The target is a bacterial Knr4/Smi1-like domain-containing protein.

Target sequence: MNKTPFKDFDFSSFWDNNEYAQKYYIGTTPTDGQVKDIENELGYKLPQSYIALIKQCNGGEPVNTCFPTQIPTSWANNHITISGIMGIDKDKPYSLCGEMGNRFWIEEWGYPTIGIAICTTPSAGHDMIFLDYRKCGLAGEPSVVHIDEENDYKITTLAACFEEFIRGLVNSKDFES

Starting minibinder sequence: MTAREHRQQLRERIRELRASDDLDAILAWLDELERTAGEDEDPPYVEAFIYDQRKWLRYMRRQ

Predicted structure:
Amino acid sequence: MNKTPFKDFDFSSFWDNNEYAQKYYIGTTPTDGQVKDIENELGYKLPQSYIALIKQCNGGEPVNTCFPTQIPTSWANNHITISGIMGIDKDKPYSLCGEMGNRFWIEEWGYPTIGIAICTTPSAGHDMIFLDYRKCGLAGEPSVVHIDEENDYKITTLAACFEEFIRGLVNSKDFES
Amino acid sequence: MTAREHRQQLRERIRELRASDDLDAILAWLDELERTAGEDEDPPYVEAFIYDQRKWLRYMRRQ
């Protein structure tokens, strides 16, 4: 639990730095004060691994977008796909407290209040990736889940923590037929 | 109409179009939506919506 986040993880090819990501996702490097302000607004303590990620790059579109699943979802039989990872720069539309952030997905799209919407998907809102705080409490270490709006918001656990989720992202070519 | 109502109409429309399984119809609708995007009540949302739906289409066409 108290390990150094992303030890030996190579970020050099992790992000797809493109114009759209810069416009909608990639914010400025956050201060510790800004992290605390976002936590206060959300009502949850952010995982240390997520904080480490956004201090490295504050949101963006990863090159590896797929995560294997053991059971089918509305997306696919054996994986889900993300578009981007939301950071905390509120000037960016795809940020946790931005225009299309956690509150937007919960209030307007009807996603359950179990934690924090953290990744967008190519379905454009018909499935989402959340940090799930139901079992750990507001200040605990959340798991990462897929929530399937097209299947009555069915929740499928992907990873036990955020770092495990990020390390588990694989290339979409692994699922091409 | 309000920005929220417009976003709800886009959500409903794409759900209907996806149920038809006519990917060319979806593409045609996105092209029309892009042509009129400057008149929308929430242009950043509409731009992101179009971008994400085009990504979805690309993925579906590879299936």
């Amino acid at each position: 639990m108290n390990k150094t986040p992303f030890k030996d993880f190579d970020f050099s090819s992790f992000w797809d730095n493109n114009e759209y990501a810069q416009k909608y996702y990639i914010g400025t490097t956050p201060t510790d004060g800004q992290v605390k302000d976002i936590e206060n607004e959300l009502g949850y303590k952010l995982p240390q691994s997520y904080i480490a990620l956004i201090k490295q790059c504050n949101g963006g579109e990863p090159v590896n977008t797929c995560f294997p699943t053991q059971i089918p979802t509305s997306w696919a039989n054996n994986h889900i796909t993300i578009s981007g990872i939301m950071g905390i720069d509120k000037d960016k539309p795809y940020s946790l407290c931005g225009e299309m952030g956690n509150r937007f997905w919960i209030e307007e799209w009807g996603y359950p209040t179990i934690g924090i919407a953290i990744c967008t998907t190519p379905s454009a809102g018909h499935d989402m990736i959340f940090l799930d705080y139901r079992k750990c409490g507001l200040a605990g270490e959340p798991s990462v889940v897929h929530i399937d709006e097209e299947n009555d918001y069915k929740i499928t656990t992907l990873a036990a923590c955020f770092e495990e989720f990020i390390r588990g992202l694989v290339n979409s070519k692994d699922f091409e037929s | 109409m309000t920005a929220r109502e417009h976003r709800q109409q886009l959500r409903e429309r794409i759900r209907e179009l996806r149920a038809s399984d006519d990917l060319d119809a979806i593409l045609a609708w996105l092209d029309e939506l892009e042509r009129t995007a400057g008149e929308d009540e929430d242009p950043p949302y509409v731009e992101a919506f179009i971008y994400d739906q085009r990504k979805w289409l690309r993925y579906m066409r590879r299936q």

All structures and outcomes here are computed predictions, untested by experiment.

## Arg18→Gly

What happens when Arg18→Gly removes a side chain in the binder's first helix that hydrogen-bonds to the backbone of target Ser123?

The mutant is a poorer predicted binder than the starting design, which remains the reference for comparison. Gly18 makes no lasting contact, and its flexibility may also weaken the helix.

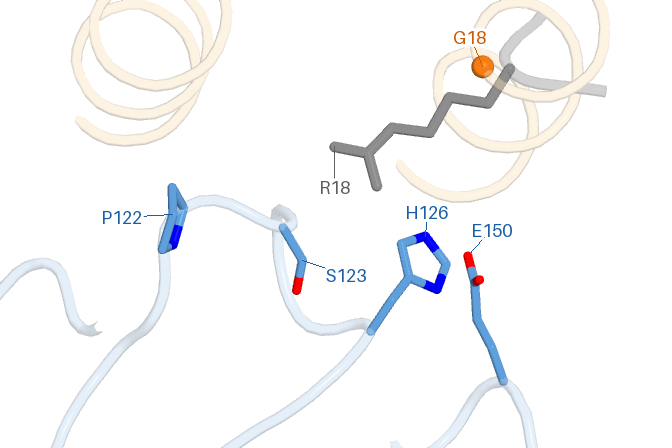
Arg18→Gly, with the old side chain gray, the new residue orange, and target residues including Ser123 and Glu150 blue. Only one of the repeated predictions is pictured each time, with dashes for its possible hydrogen bonds; the text follows the consensus of the predictions, so the two can differ.

## Tyr45→Ser

Binder Tyr45, in the third helix, rests against target Met100 and Phe104. How does Tyr45→Ser fare?

It gives a poorer predicted binder. Ser45 reaches only Met100, and contacts gained elsewhere apparently cannot replace a ring covering this hydrophobic patch.

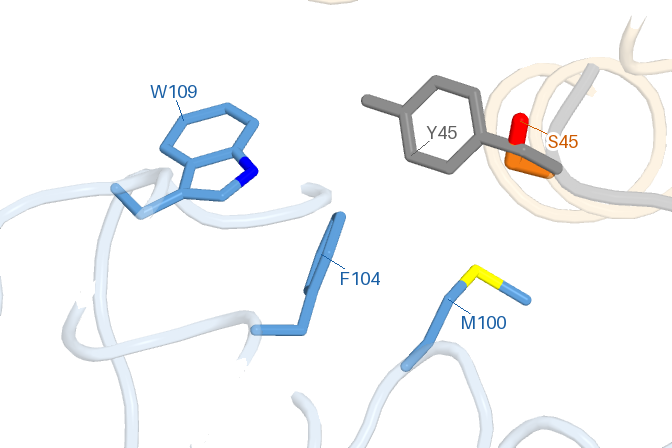
Tyr45→Ser beside target Met100, Phe104 and Trp109.

## Ala48→Leu

What does Ala48→Leu do where the binder's third helix meets target Tyr24 and Tyr94?

The result is a poorer predicted binder that cannot be placed reliably on the target. Leucine may be too bulky, though there are no dependable contacts to show it.

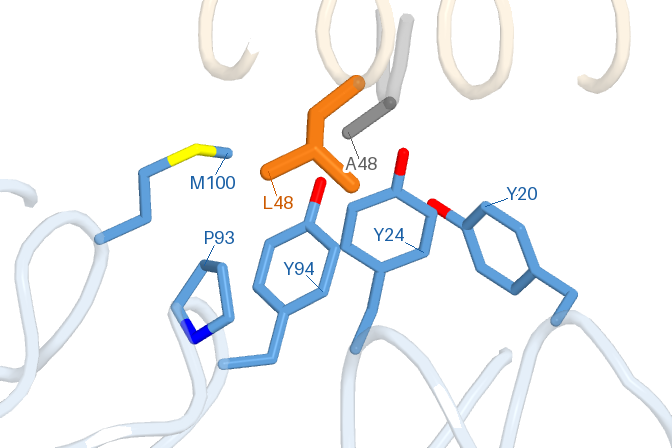
Ala48→Leu near target Tyr24 and Tyr94.

## Arg4→Asn

Binder Arg4, early in the first helix, lies against target Glu108. What follows from Arg4→Asn?

This mutant is a poorer predicted binder. Asn4 only grazes Glu108, so it may be too short for the position.

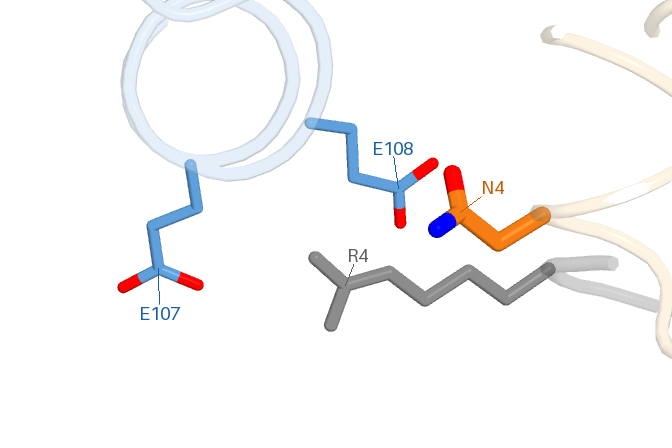
Arg4→Asn with target Glu107 and Glu108.

## Leu27→Glu and Pro44→Gln

Binder Leu27, in the second helix, has no stable target contact, while the backbone of Pro44, in the third, hydrogen-bonds to target Tyr24. What do Leu27→Glu and Pro44→Gln do together?

They make a better predicted binder, which becomes the reference. Gln44 keeps the backbone bond and settles against target Tyr24 and Pro93, and binder Gln53 gains a bond to the backbone of target Ser123. Glu27 remains unengaged. The added packing may explain the gain, but neither mutation is tested alone.

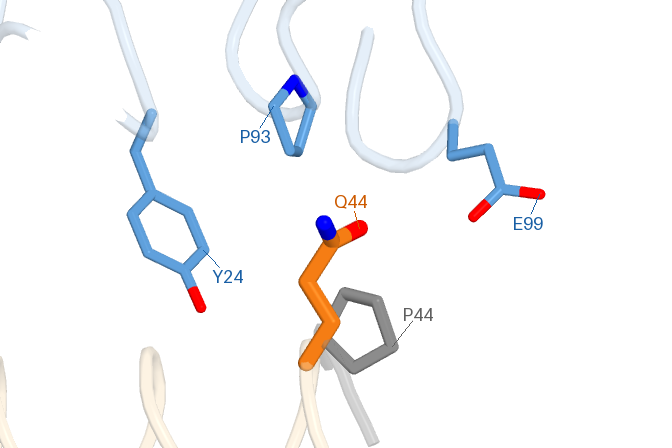
Pro44→Gln beside target Tyr24, Pro93 and Glu99.

## Arg4→Gln

In this reference, binder Arg4 both touches target Glu108 and forms a salt bridge with it. How does Arg4→Gln compare?

It is a comparable predicted binder, and the reference keeps arginine. Gln4 loses the salt bridge but still lies against Glu108. Together with the asparagine result, this suggests that reach matters more than charge here.

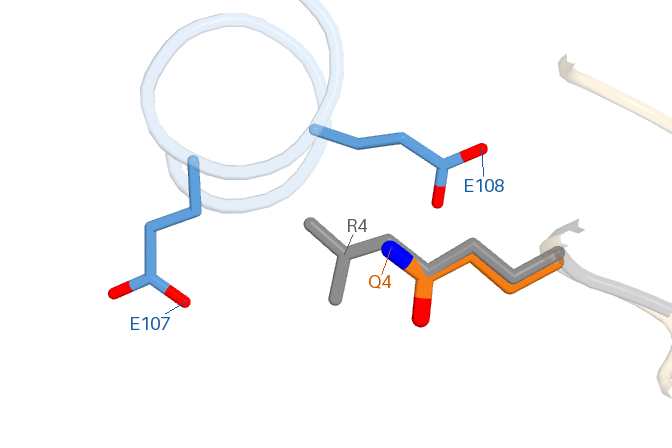
Arg4→Gln with target Glu107 and Glu108.

## Ala48→Leu alongside Gln44

Binder Ala48 still meets target Tyr24 and Tyr94. What does Ala48→Leu do in the current reference?

Again it yields a poorer predicted binder. Leu48 adds contacts with target Pro93 and Met100, but binder Gln44 loses its bond to Tyr24 and binder Tyr45 leaves target Phe104. The larger side chain probably wedges its neighbours away.

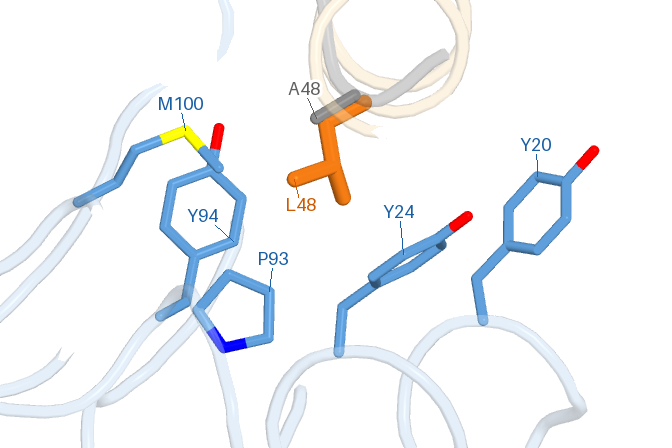
Ala48→Leu among target Tyr24, Pro93, Tyr94 and Met100.

## Arg18→Leu and Gln63→Asn

Binder Arg18 now touches target Ser123 and pairs with Glu150, while the binder's terminal Gln63 brushes target Phe175, Glu176 and Ser177. What comes of Arg18→Leu with Gln63→Asn?

The pair makes a poorer predicted binder. Leu18 holds no contact, Asn63 only brushes Ser177, and binder Asp52 loses target Ser83, Pro122 and Ala124. Losing arginine is the likelier cause, given the glycine result, though Asn63 may contribute.

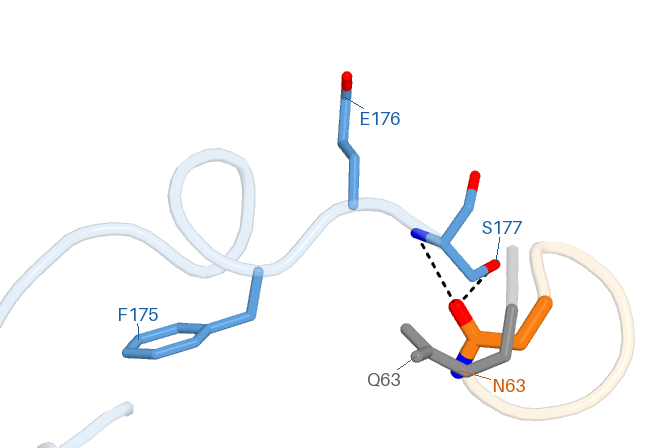
Gln63→Asn near target Phe175, Glu176 and Ser177.

## Arg7→Leu and Tyr45→Lys

Binder Arg7, in the first helix, touches target Phe104 and pairs with Glu108, and binder Tyr45 covers target Met100 and Phe104. What if Arg7→Leu accompanies Tyr45→Lys?

The mutant is a far poorer predicted binder, with no trustworthy bound arrangement. Removing a salt bridge and putting a charge on a hydrophobic patch could both play a part.

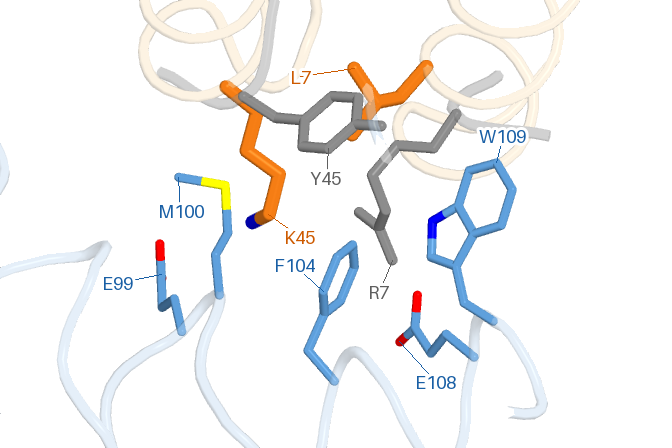
Arg7→Leu and Tyr45→Lys around target Met100, Phe104 and Glu108.

## Asp40→Ala

Asp40 sits in a binder loop without a persistent target contact. What is the effect of Asp40→Ala?

It produces a far better predicted binder and is carried into the reference. Ala40 also stays clear of the target, but binder Arg11 gains a hydrogen bond to the backbone of target Trp109, and binder Gln44 gains one to target Glu99. The effect seems indirect, perhaps through loop shape or reduced repulsion from an acidic target.

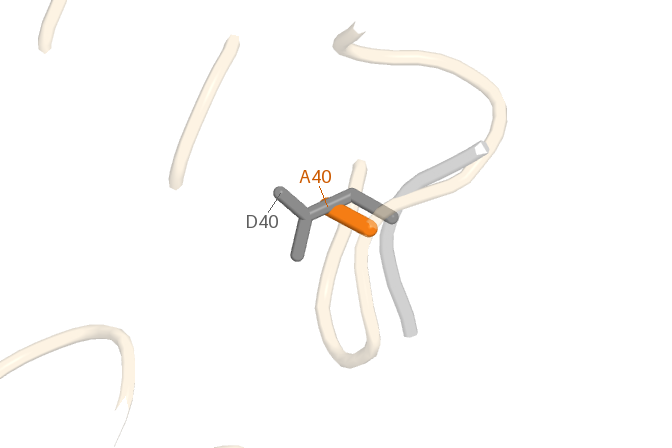
Asp40→Ala, with no target residue close enough to draw.

## Glu47→Leu and Tyr51→Met

In the binder's third helix, Glu47 pairs with target Lys23 and hydrogen-bonds to Tyr24, while binder Tyr51 touches target Tyr20 and hydrogen-bonds to Glu61. How do Glu47→Leu and Tyr51→Met fare?

Together they give a far poorer predicted binder. Leu47 scarcely reaches Tyr24, and Met51 keeps only Tyr20. Hydrophobic side chains probably cannot stand in for these polar links, although each mutation's share is unknown.

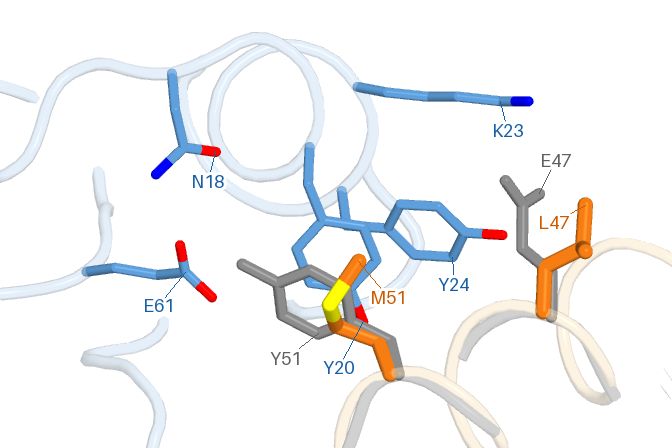
Glu47→Leu and Tyr51→Met with target Tyr20, Lys23, Tyr24 and Glu61.

## Arg15→His

Binder Arg15, in the first helix, leans on target His126 and forms salt bridges with Glu149 and Glu150. What does Arg15→His change?

The mutant is a poorer predicted binder. His15 still touches His126 and hydrogen-bonds to Glu150, but both salt bridges vanish. This acidic pair likely prefers a long, positive side chain to a mostly neutral ring.

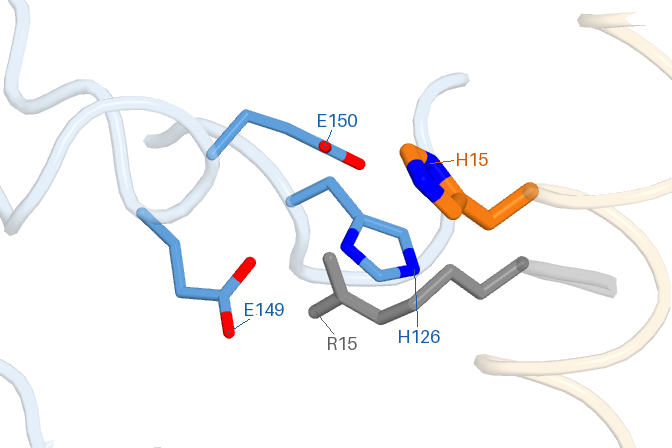
Arg15→His beside target His126, Glu149 and Glu150.

## Arg62→Gln

What about Arg62→Gln, at the end of the binder's third helix, where arginine forms a salt bridge with target Glu176?

A poorer predicted binder results. Gln62 hardly meets Glu176, presumably because the charge attraction is gone.

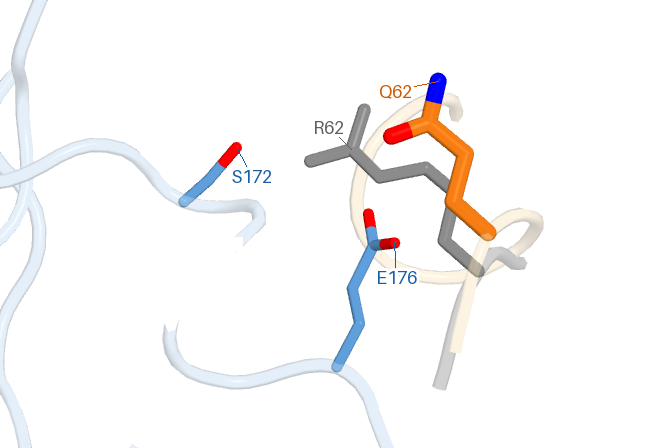
Arg62→Gln near target Ser172 and Glu176.

## Ala48→Tyr and Tyr59→Leu

Binder Ala48 sits against target Tyr24 and Tyr94, and binder Tyr59, further along the helix, touches target Trp75 and hydrogen-bonds to His79. What follows from Ala48→Tyr with Tyr59→Leu?

This is a far poorer predicted binder. Tyr48 adds target Pro93 and Met100, but binder Gln44 loses its hold on Tyr24 and Pro93, and Leu59 disengages. Crowding at 48, as with leucine, and the missing ring at 59 may both contribute.

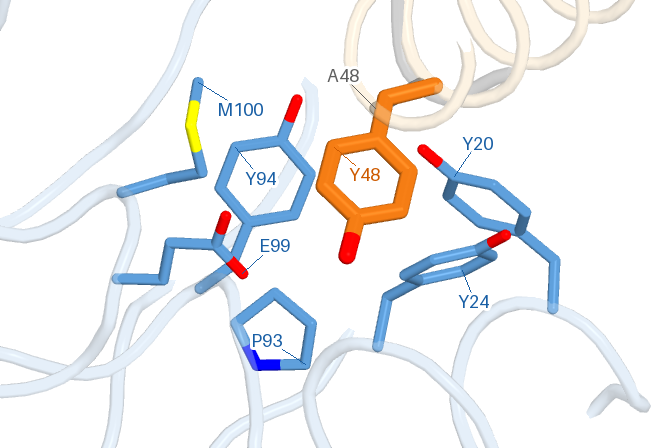
Ala48→Tyr among target Tyr24, Pro93, Tyr94 and Met100.

## Arg11→Pro and Arg62→Lys

Binder Arg11, in the first helix, engages target Trp109, Glu149 and Tyr153, while binder Arg62 pairs with target Glu176. How does Arg11→Pro with Arg62→Lys compare?

The combination is a far poorer predicted binder. Pro11 touches target Trp109 and His126 but lacks arginine's polar links, and Lys62 meets Glu176 without a salt bridge. Proline may also distort the helix, though the two effects cannot be separated.

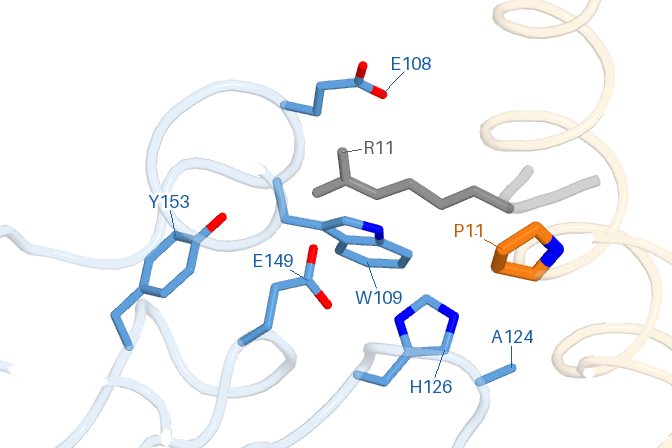
Arg11→Pro with target Trp109, His126, Glu149 and Tyr153.

## Gln53→Asn

Binder Gln53, in the third helix, hydrogen-bonds to the backbone of target Ser123. What does Gln53→Asn do?

It makes a far better predicted binder, the new reference. Asn53 gives up that bond and only skims target Pro122 and Ala124, while binder Arg15 and Met60 gain packing against target Glu150 and Trp75, respectively. A shorter side chain may let the helices seat better, but the contacts do not fully explain so large a gain.

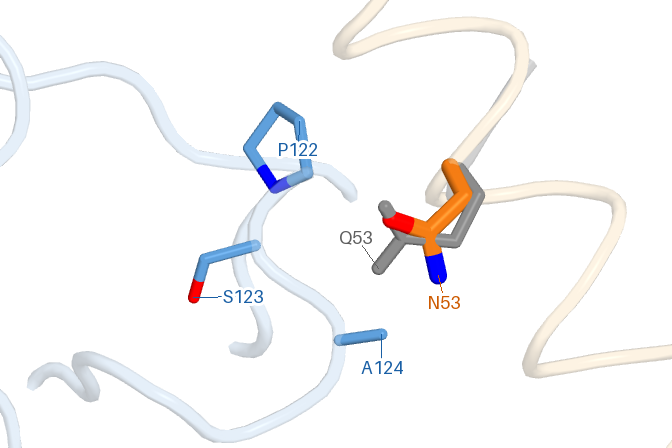
Gln53→Asn beside target Pro122, Ser123 and Ala124.

## Lys55→Arg

Binder Lys55, in the third helix, forms a salt bridge with target Glu61. What comes of Lys55→Arg?

The mutant is about as good a predicted binder, so lysine stays. Arg55 keeps the bridge and adds contacts with target Ser83 and Pro122, but binder Tyr51 loses Glu61. The gains and losses plausibly cancel.

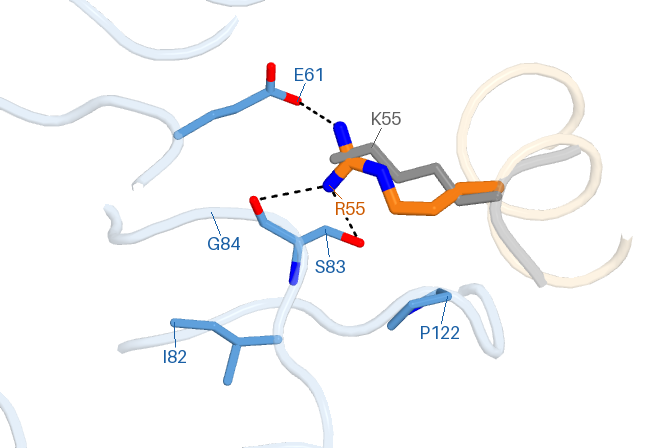
Lys55→Arg near target Glu61, Ser83 and Pro122.

## What this target wants

The best design overall, a far better predicted binder than the start, carries Leu27→Glu, Asp40→Ala, Pro44→Gln and Gln53→Asn.

Its sequence: MTAREHRQQLRERIRELRASDDLDAIEAWLDELERTAGEAEDPQYVEAFIYDNRKWLRYMRRQ

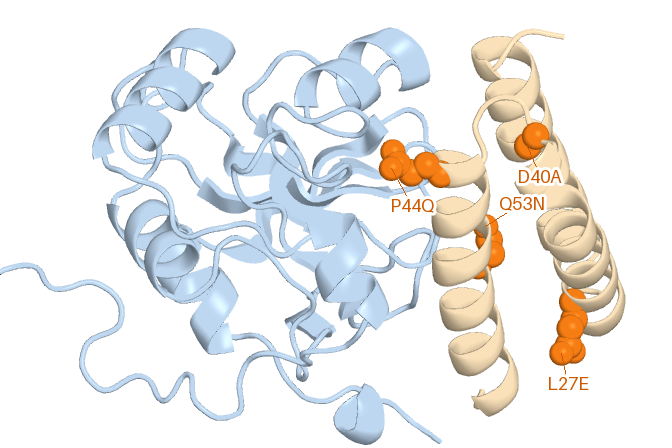
The final complex, with the target pale blue, the binder pale orange and side chains that differ from the start as orange spheres.

On the binder's first helix, the predictions favor arginines: those at 7, 11 and 15 pair with target Glu108, Glu149 and Glu150, and Arg18 reaches target Ser123. Position 4 accepts arginine or glutamine.

On the third helix, they favor aromatic rings alongside matched charges. Binder Tyr45 covers target Met100 and Phe104, binder Tyr51 meets target Tyr20, and binder Trp56, Tyr59 and Met60 gather at target Trp75. Binder Glu47, Lys55 (or arginine) and Arg62 pair with target Lys23, Glu61 and Glu176, respectively. The predictions also prefer alanine at binder positions 40 and 48, asparagine at 53, and Gln44 together with Glu27.

They disfavor bulk at 48, even when it adds contacts, and generally penalize trading charged or aromatic contacts for short or aliphatic side chains. Glycine and proline are probably best kept out of the first helix's binding face.